# Shaping a helical binder for a PRC-barrel protein

The target is a PRC-barrel domain-containing protein from the Terrabacteria group, possibly just one domain of it.

Target sequence: MTTTTTTHPDATGPVLRLRPPRPVARTRGSLHILDVRDDLSRISRANGEIVGYVDRIDVAGGPAFRARRFVPAERRFVALPSVWSADDAVDMLRF

The site of interest spans the target's strand residues Arg37, Leu40, Arg42, Tyr53, Arg68, Phe70, Arg75, Arg76 and Phe77, and its loop from Asn47 to Ile50. The binder is a helical miniprotein of 84 residues.

Starting sequence: SVRAYLRGKRDDLRGQLFDQFSLGGFESARQQAMDFLFELRDEVDRSSGELRPAMEEVYERVEREAARVLRELRREARARARAR

Predicted complex (target, then binder):
């Protein structure tokens, strides 16, 4: 078993994890957010239904966040307007 | 070539879906397929010029392959559930 990891947080060691940590699930309202990369999150409902993705885009003025909604009937991703907060981008996927 | 690119993407997709099915069952495979298609969509959206129509076709063919594989994996998952 390769429990390299993460059976518990490192308490005091030097930063050994220069790469992004494993995906960490969190919630905002009814939506579950899973960071699949440092600049990309998958957004789903509690039942596992994927509603879309949020990515971070570096633009003049600082990072912006873009939600792309998955439309199951069309099997397409639809970009929503960029916003300045990742949580605001996630909130746009509630509807 | 675009044909070789398509073949590579289909092979990668199938391998990843079977791996995820082995690790976490149908739900893990389904989530992996969505991540794969999202990444591919993003690659296609960044393509331009005369390459764009060929890349759109790559996306459609890979999406159809994902749907096909997921139907097979769902069937397998249901069969395993009935046998228990």
């Amino acid at each position: 078993m390769t429990t390299t990891t993460t059976t518990h947080p490192d308490a005091t060691g030097p930063v050994l994890r220069l790469r992004p940590p494993r995906p960490v699930a969190r919630t905002r309202g009814s939506l579950h957010i899973l960071d699949v990369r440092d600049d990309l999150s998958r957004i789903s409902r509690a039942n596992g239904e994927i509603v879309g993705y949020v990515d971070r885009i570096d633009v003049a003025g600082g990072p912006a966040f873009r939600a792309r909604r998955f439309v199951p009937a069309e099997r397409r991703f639809v970009a929503l307007p960029s916003v300045w907060s990742a949580d605001d981008a996630v909130d746009m996927l509630r509807f | 070539s675009v044909r070789a690119y398509l073949r590579g993407k289909r092979d990668d997709l199938r391998g990843q879906l079977f791996d995820q099915f082995s690790l976490g069952g149908f739900e893990s495979a389904r989530q992996q397929a969505m991540d794969f298609l999202f990444e591919l969509r993003d690659e296609v959206d960044r393509s331009s010029g005369e390459l764009r129509p060929a890349m759109e076709e790559v996306y459609e063919r890979v999406e159809r392959e994902a749907a096909r594989v997921l139907r097979e994996l769902r069937r397998e998952a249901r069969a395993r559930a009935r046998a228990r």

Every structure and outcome here comes from computational prediction and assessment of the interface, with nothing measured. Each step edits the running best binder and is compared with it. Initially that is the starting design, which has no reliable placement on the target and so no contacts to describe.

## Met34 to Phe, Phe38 to Leu, Glu63 to Leu

What happens if we reshape two hydrophobic side chains on helix 2 and make position 63, on helix 3, nonpolar? Predicted binding is reduced. No dependable pose emerges to explain why, and the edits are dropped.

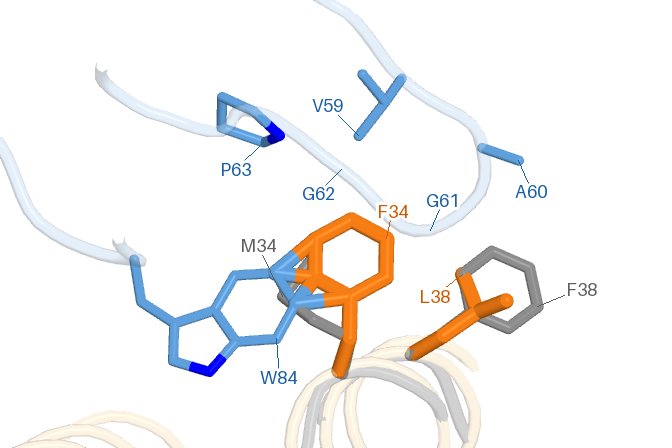
Met34 to Phe and Phe38 to Leu near target Pro63 and Trp84, with the old binder laid onto the new pose, old side chains gray, new ones orange and target residues blue. The close-ups each come from a single predicted structure, whose polar contacts are dashed; some don't hold up in repeat predictions, and the text doesn't count them.

## Asp35 to Glu, Leu37 to Arg, Glu39 to Gln

Does helix 2 benefit from a longer acid at 35, a positive charge at 37 and a neutral amide at 39? The combination reduces predicted binding, and placement remains uncertain.

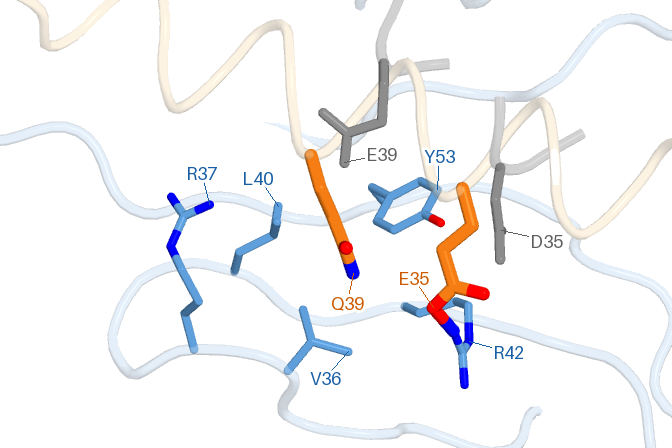
Asp35 to Glu and Glu39 to Gln, with target Arg37, Arg42 and Tyr53.

## Met34 to Glu, Phe38 to Arg, Glu63 to Arg

What if hydrophobic positions 34 and 38 become charged while the charge at 63 reverses? Predicted binding is reduced, again without trustworthy contacts to interpret.

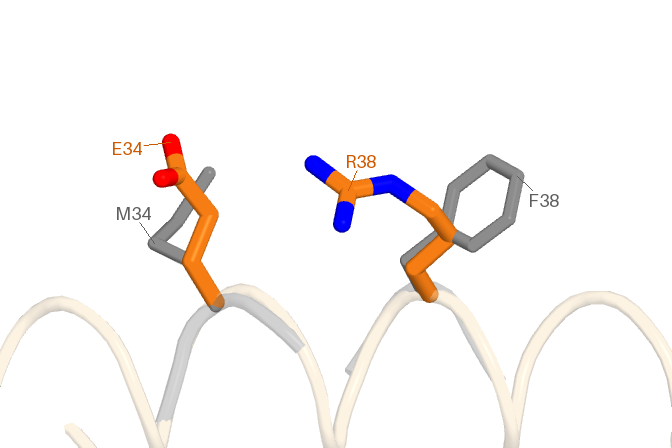
Met34 to Glu and Phe38 to Arg, with the old binder laid onto the new pose.

## Met34 to Phe, Phe38 to Leu, Asp42 to Glu

How do Phe34 and Leu38 fare alongside a longer acid at 42, further along helix 2? This version also reduces predicted binding and finds no settled position.

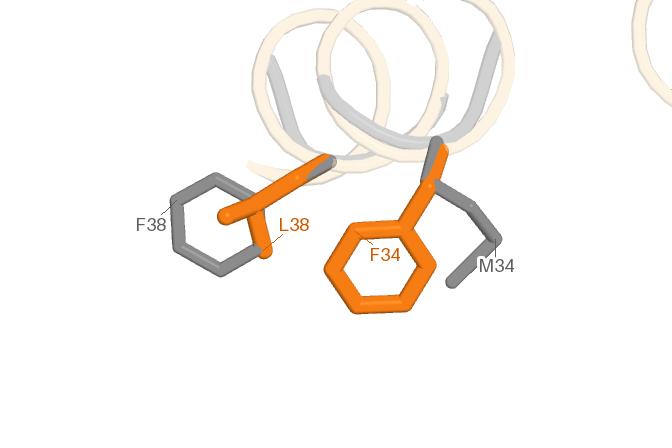
Met34 to Phe and Phe38 to Leu, with the old binder overlaid on the new pose.

## Phe38 to Arg

What does trading the ring at 38 for a positive charge do by itself? Predicted binding is reduced. Lost hydrophobic surface may be responsible, though no reliable pose supports that inference.

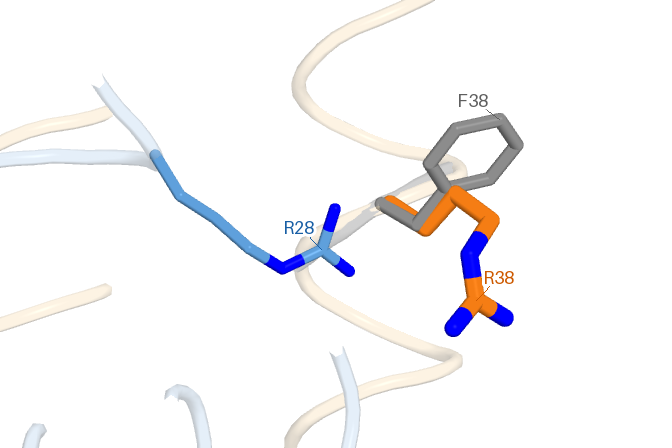
Phe38 to Arg near target Arg28, with the old binder overlaid on the new pose.

## Arg30 to Met, Glu39 to Leu, Tyr59 to Leu

What if two charges on helix 2 become nonpolar and helix 3 loses a ring? Predicted binding is essentially unchanged and the pose still doubtful, so the starting design stays.

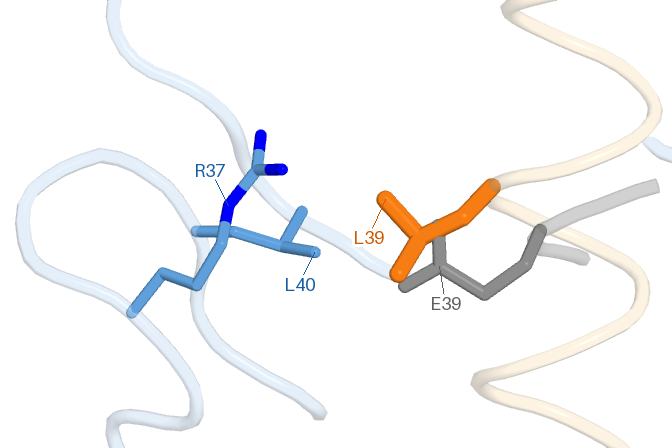
Glu39 to Leu, with target Arg37 and Leu40.

## Asp35 to Glu, Phe38 to Tyr, Glu63 to Asp

Do conservative edits matter, with two acids resized and a hydroxyl added to a ring? Together they reduce predicted binding, leaving the placement unresolved.

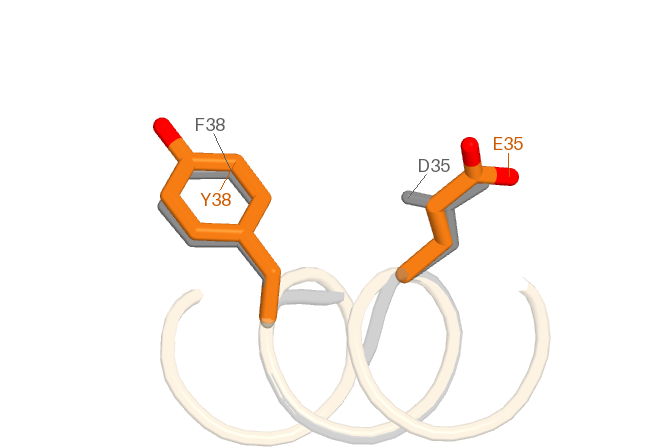
Phe38 to Tyr and Asp35 to Glu, with the old binder laid onto the new pose.

## Asp42 to Tyr

How does a bulky aromatic compare with the short acid at 42? With tyrosine, predicted binding is reduced, and the complex is too uncertain to supply a reason.

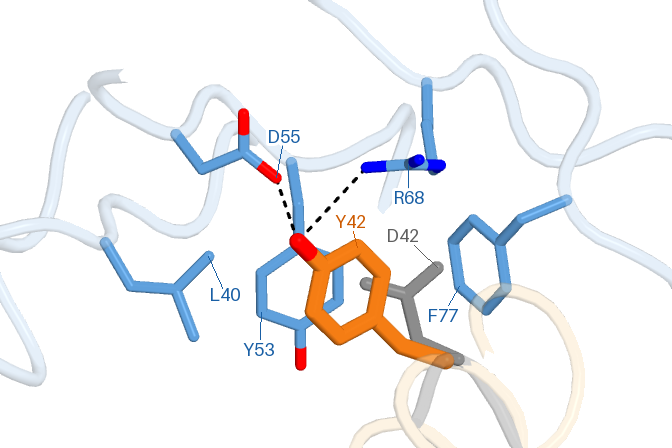
Asp42 to Tyr near target Tyr53, Arg68 and Phe77, with the old binder overlaid on the new pose.

## Phe38 to Asp, Tyr59 to Trp, Glu63 to Tyr

What about an acid on helix 2 and more aromatic bulk on helix 3? The result is reduced predicted binding, with no clear docking arrangement.

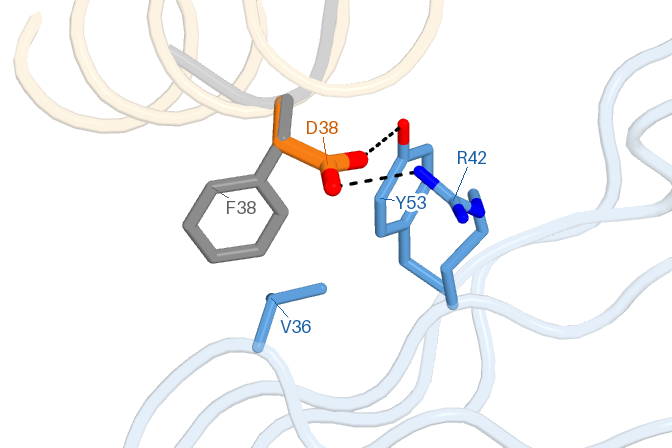
Phe38 to Asp near target Val36, Arg42 and Tyr53, with the old binder overlaid on the new pose.

## Arg30 to His, Met34 to Arg, Tyr59 to Phe

What if arginine moves one turn along helix 2 and position 59 loses its hydroxyl? Predicted binding is reduced and the pose stays ambiguous. The starting design is still the running best.

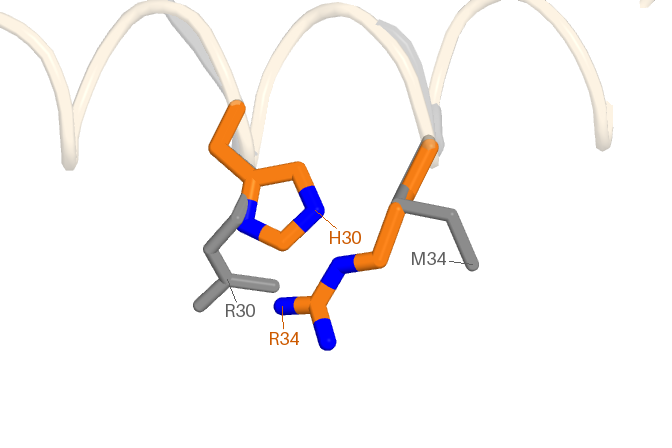
Met34 to Arg and Arg30 to His, with the old binder laid onto the new pose.

## Met34 to Phe, Asp42 to Ser, Glu63 to Gly

How does a ring at 34 fare when the acids at 42 and 63 become small and neutral? Predicted binding is improved, and this becomes the running best.

Now there are contacts to read. Binder Phe34 rests against target Ile50 and Phe70, with a backbone hydrogen bond to target Tyr53. Binder Ser42 hydrogen-bonds to target Arg68, while Gly63 only grazes target Arg75. The ring plausibly suits that hydrophobic patch, but it also appears in two discarded designs, so the credit belongs to the combination.

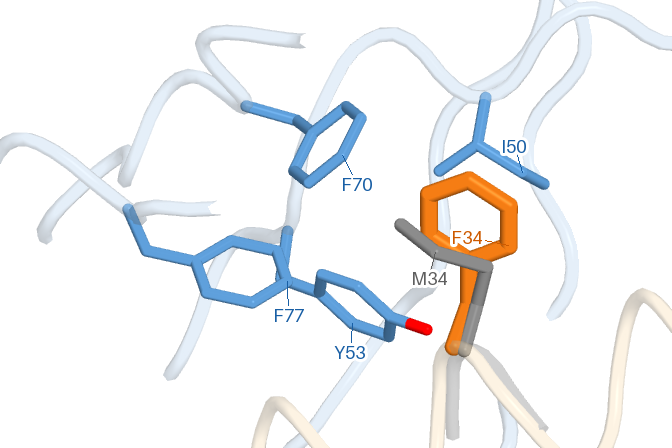
Met34 to Phe, with target Ile50, Tyr53, Phe70 and Phe77.

## Arg41 to Gln

On helix 2, binder Arg41 lies against target Phe77 and close to target Arg76. What does a neutral amide do here?

Predicted binding is greatly improved, and the edit is carried forward. Gln41 keeps the packing against target Phe77 and adds a hydrogen bond to its backbone. The gain belongs to this one edit, and probably reflects both that bond and relief from repulsion between arginines.

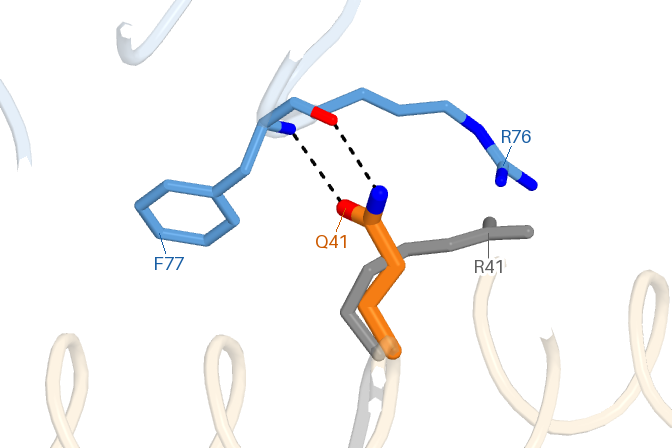
Arg41 to Gln, with target Arg76 and Phe77.

## Phe38 to Asn, Gln41 to Glu, Glu60 to Ile

Binder Phe38 nestles among target Leu40, Tyr53, Arg68 and Phe77. Gln41 bonds to the target's Phe77 backbone, and Glu60, on helix 3, forms a salt bridge with target Arg76. What follows if they become an amide, an acid and a hydrophobe, respectively?

Predicted binding is sharply reduced, and the binder loses its defined placement. Lost packing and a lost salt bridge could both contribute, but their shares cannot be separated. The running best stands.

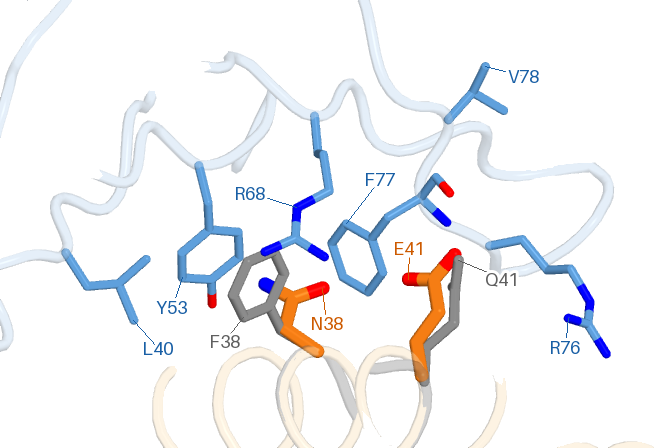
Phe38 to Asn and Gln41 to Glu, laid onto the earlier pose, with target Leu40, Tyr53, Arg76 and Phe77.

## Leu37 to Tyr, Phe38 to Arg, Gln41 to Tyr

Binder Leu37 leans on target Arg75, while its helix 2 neighbors Phe38 and Gln41 both meet target Phe77. How do two tyrosines and an arginine compare?

They reduce predicted binding by a wide margin, leaving no reliable pose, and are dropped. Arginine at 38 may be repelled by target Arg68, and the tyrosines may crowd the interface.

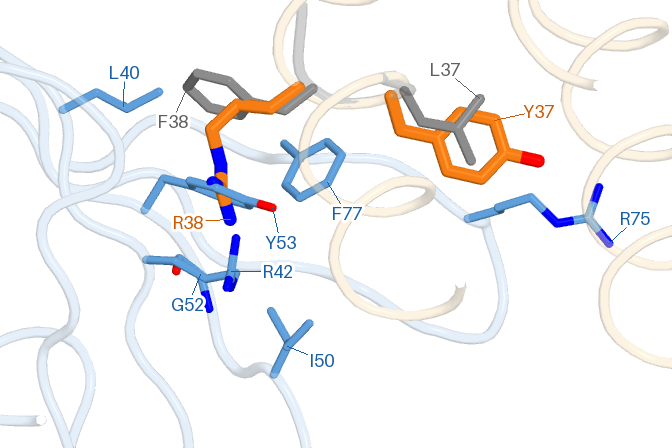
Phe38 to Arg and Leu37 to Tyr, laid onto the earlier pose, with target Leu40, Tyr53, Arg75 and Phe77.

## Asp35 to Leu

Binder Asp35 forms a salt bridge with target Arg42 and hydrogen-bonds to target Tyr53. What happens with leucine, similarly branched but nonpolar?

This edit alone greatly reduces predicted binding and makes the placement uncertain, so Asp35 stays. Leucine's side chain can neither pair with a charge nor accept a hydrogen bond, which suggests that aspartate anchors the helix through these polar contacts.

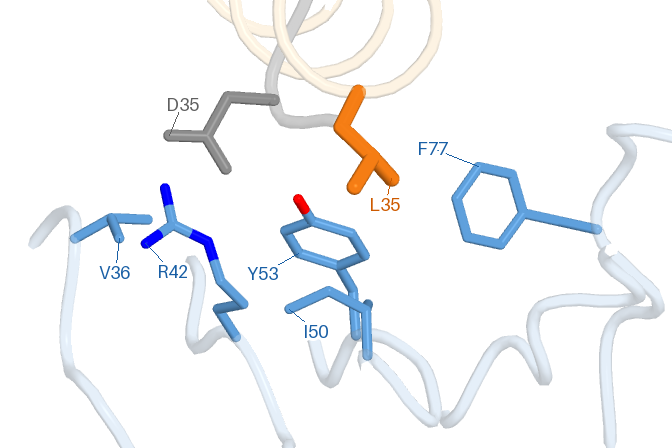
Asp35 to Leu, with target Arg42, Ile50 and Tyr53.

## Phe34 to Lys, Phe38 to Ile, Glu39 to Arg

Binder Phe34 covers target Ile50 and Phe70, Phe38 sits by target Leu40 and Tyr53, and Glu39 pairs with target Arg37. What do two positive charges and an isoleucine bring?

Predicted binding is severely reduced, no convincing pose survives, and the edits are discarded. Likely causes are a lysine facing hydrophobic surface and an arginine turning attraction into repulsion, though neither is tested alone.

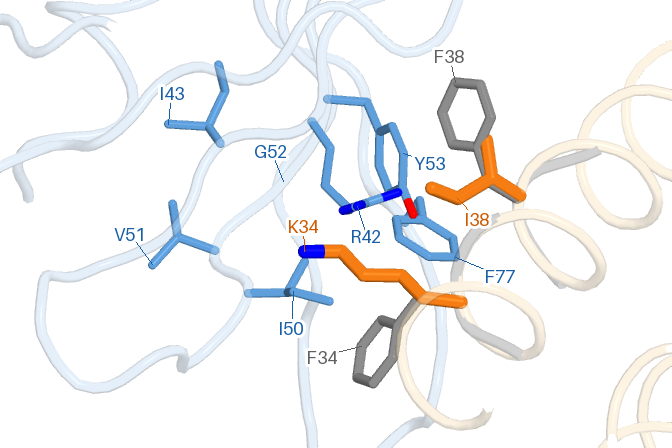
Phe34 to Lys and Phe38 to Ile, laid onto the earlier pose, with target Ile50, Tyr53 and Phe77.

## Glu27 to Leu, Gln31 to Asn, Phe38 to Leu

Early in helix 2, binder Glu27 has no consistent partner, while Gln31 touches and hydrogen-bonds to target Arg42. Phe38 still meets target Leu40, Tyr53, Arg68 and Phe77. What if 27 turns nonpolar and the other two shrink?

Predicted binding is improved, and all three edits enter the running best. Leu27 settles against target Gly48 and Glu49. Asn31 hydrogen-bonds to the backbone of target Gly48 and Ile50 and packs against the latter, while Leu38 keeps the ring's former partners.

Unedited residues shift too. Binder Arg30 gains packing and a salt bridge with target Glu49, and its hydrogen bond moves from the backbone of target Gly48 to that of Ile50. Binder Ser42 loses its bond to target Arg68. A closer fit to the loop is a plausible explanation, although no single edit can claim the gain.

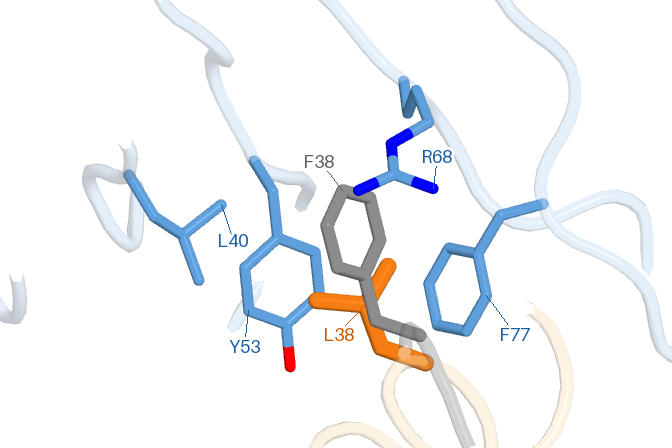
Phe38 to Leu, with target Leu40, Tyr53, Arg68 and Phe77.

## Phe34 to Met, Leu37 to Phe, Ala67 to Lys

Binder Phe34 now contacts target Ile50, Phe70 and Phe77. Leu37 just brushes those target rings, and Ala67, on helix 3, skims target Arg75. What if the aromatic moves from 34 to 37 and position 67 gains a charge?

Predicted binding is reduced, so the running best stays. Met34 keeps the same partners and also reaches target Tyr53, Phe37 hardly meets target Phe77, and Lys67 sits near target Arg75. Repulsion there may matter, as may trading a rigid ring for a flexible chain, but the contacts at 34 do not themselves explain the drop.

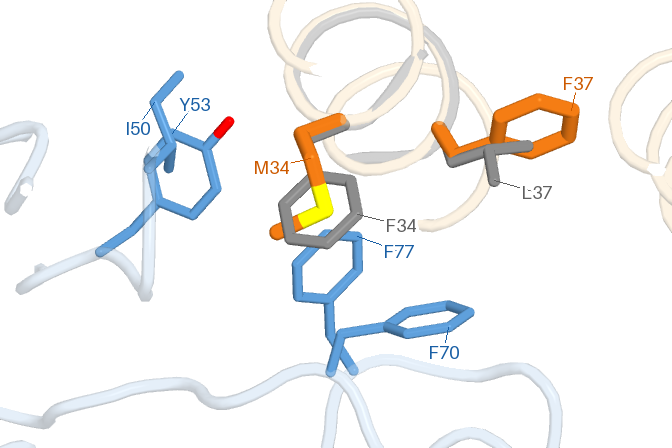
Phe34 to Met and Leu37 to Phe, with target Ile50, Tyr53, Phe70 and Phe77.

## Arg30 to Glu, Asn31 to Tyr, Phe34 to Glu

Binder Arg30 pairs with target Glu49, Asn31 bonds to the target loop's backbone, and Phe34 lies over target Ile50, Phe70 and Phe77. How does this arginine-rich target receive two acids and a tyrosine?

Predicted binding is greatly reduced, and the pose becomes unreliable. Local chemistry probably outweighs the abundance of arginines: Glu30 would face another acid, Glu34 would meet hydrophobic surface, and Tyr31 may be too large for the loop. None is kept.

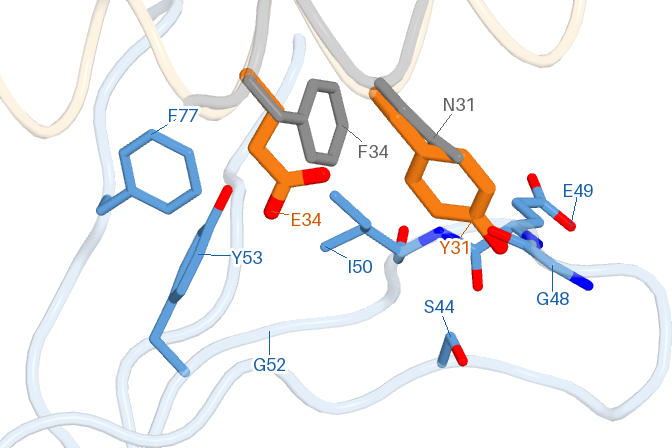
Asn31 to Tyr and Phe34 to Glu, laid onto the earlier pose, with target Gly48, Glu49 and Ile50.

## The resulting design and what the target wants

The overall best carries Glu27 to Leu, Gln31 to Asn, Met34 to Phe, Phe38 to Leu, Arg41 to Gln, Asp42 to Ser and Glu63 to Gly. Its predicted binding is greatly improved over the start, and its interface is modelled with confidence.

Final sequence: SVRAYLRGKRDDLRGQLFDQFSLGGFLSARNQAFDFLLELQSEVDRSSGELRPAMEEVYERVGREAARVLRELRREARARARAR

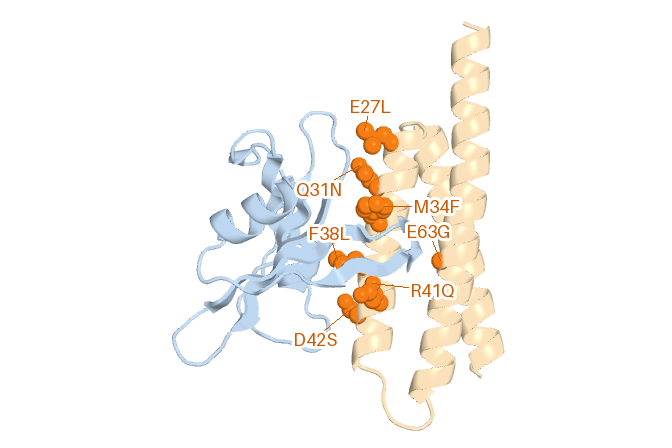
The whole final complex, with the target pale blue, the binder pale orange and side chains that differ from the start as orange spheres.

The predictions favor an interface carried by binder helix 2. At its center are hydrophobic side chains: phenylalanine at 34 against target Ile50, Phe70 and Phe77, and leucine or phenylalanine at 38 against target Leu40, Tyr53, Arg68 and Phe77. Single edits give the clearest support to aspartate at 35, for target Arg42 and Tyr53, and neutral glutamine at 41, for the backbone of target Phe77.

At the target's loop, the favored group is a hydrophobe at binder position 27, arginine at 30 and a short amide at 31. On helix 3, binder Glu56 and Glu60 pair with target Arg76, while Tyr59 lies against target Arg75 and Arg76 and bonds to the former's backbone, though none of these is tested alone.

The predictions argue against making 35 nonpolar or placing arginine at 38 or 41. With less certainty, because the edits come in groups, they also disfavor charges at 34, polar side chains at 38, and like charges facing the target's arginines or its Glu49.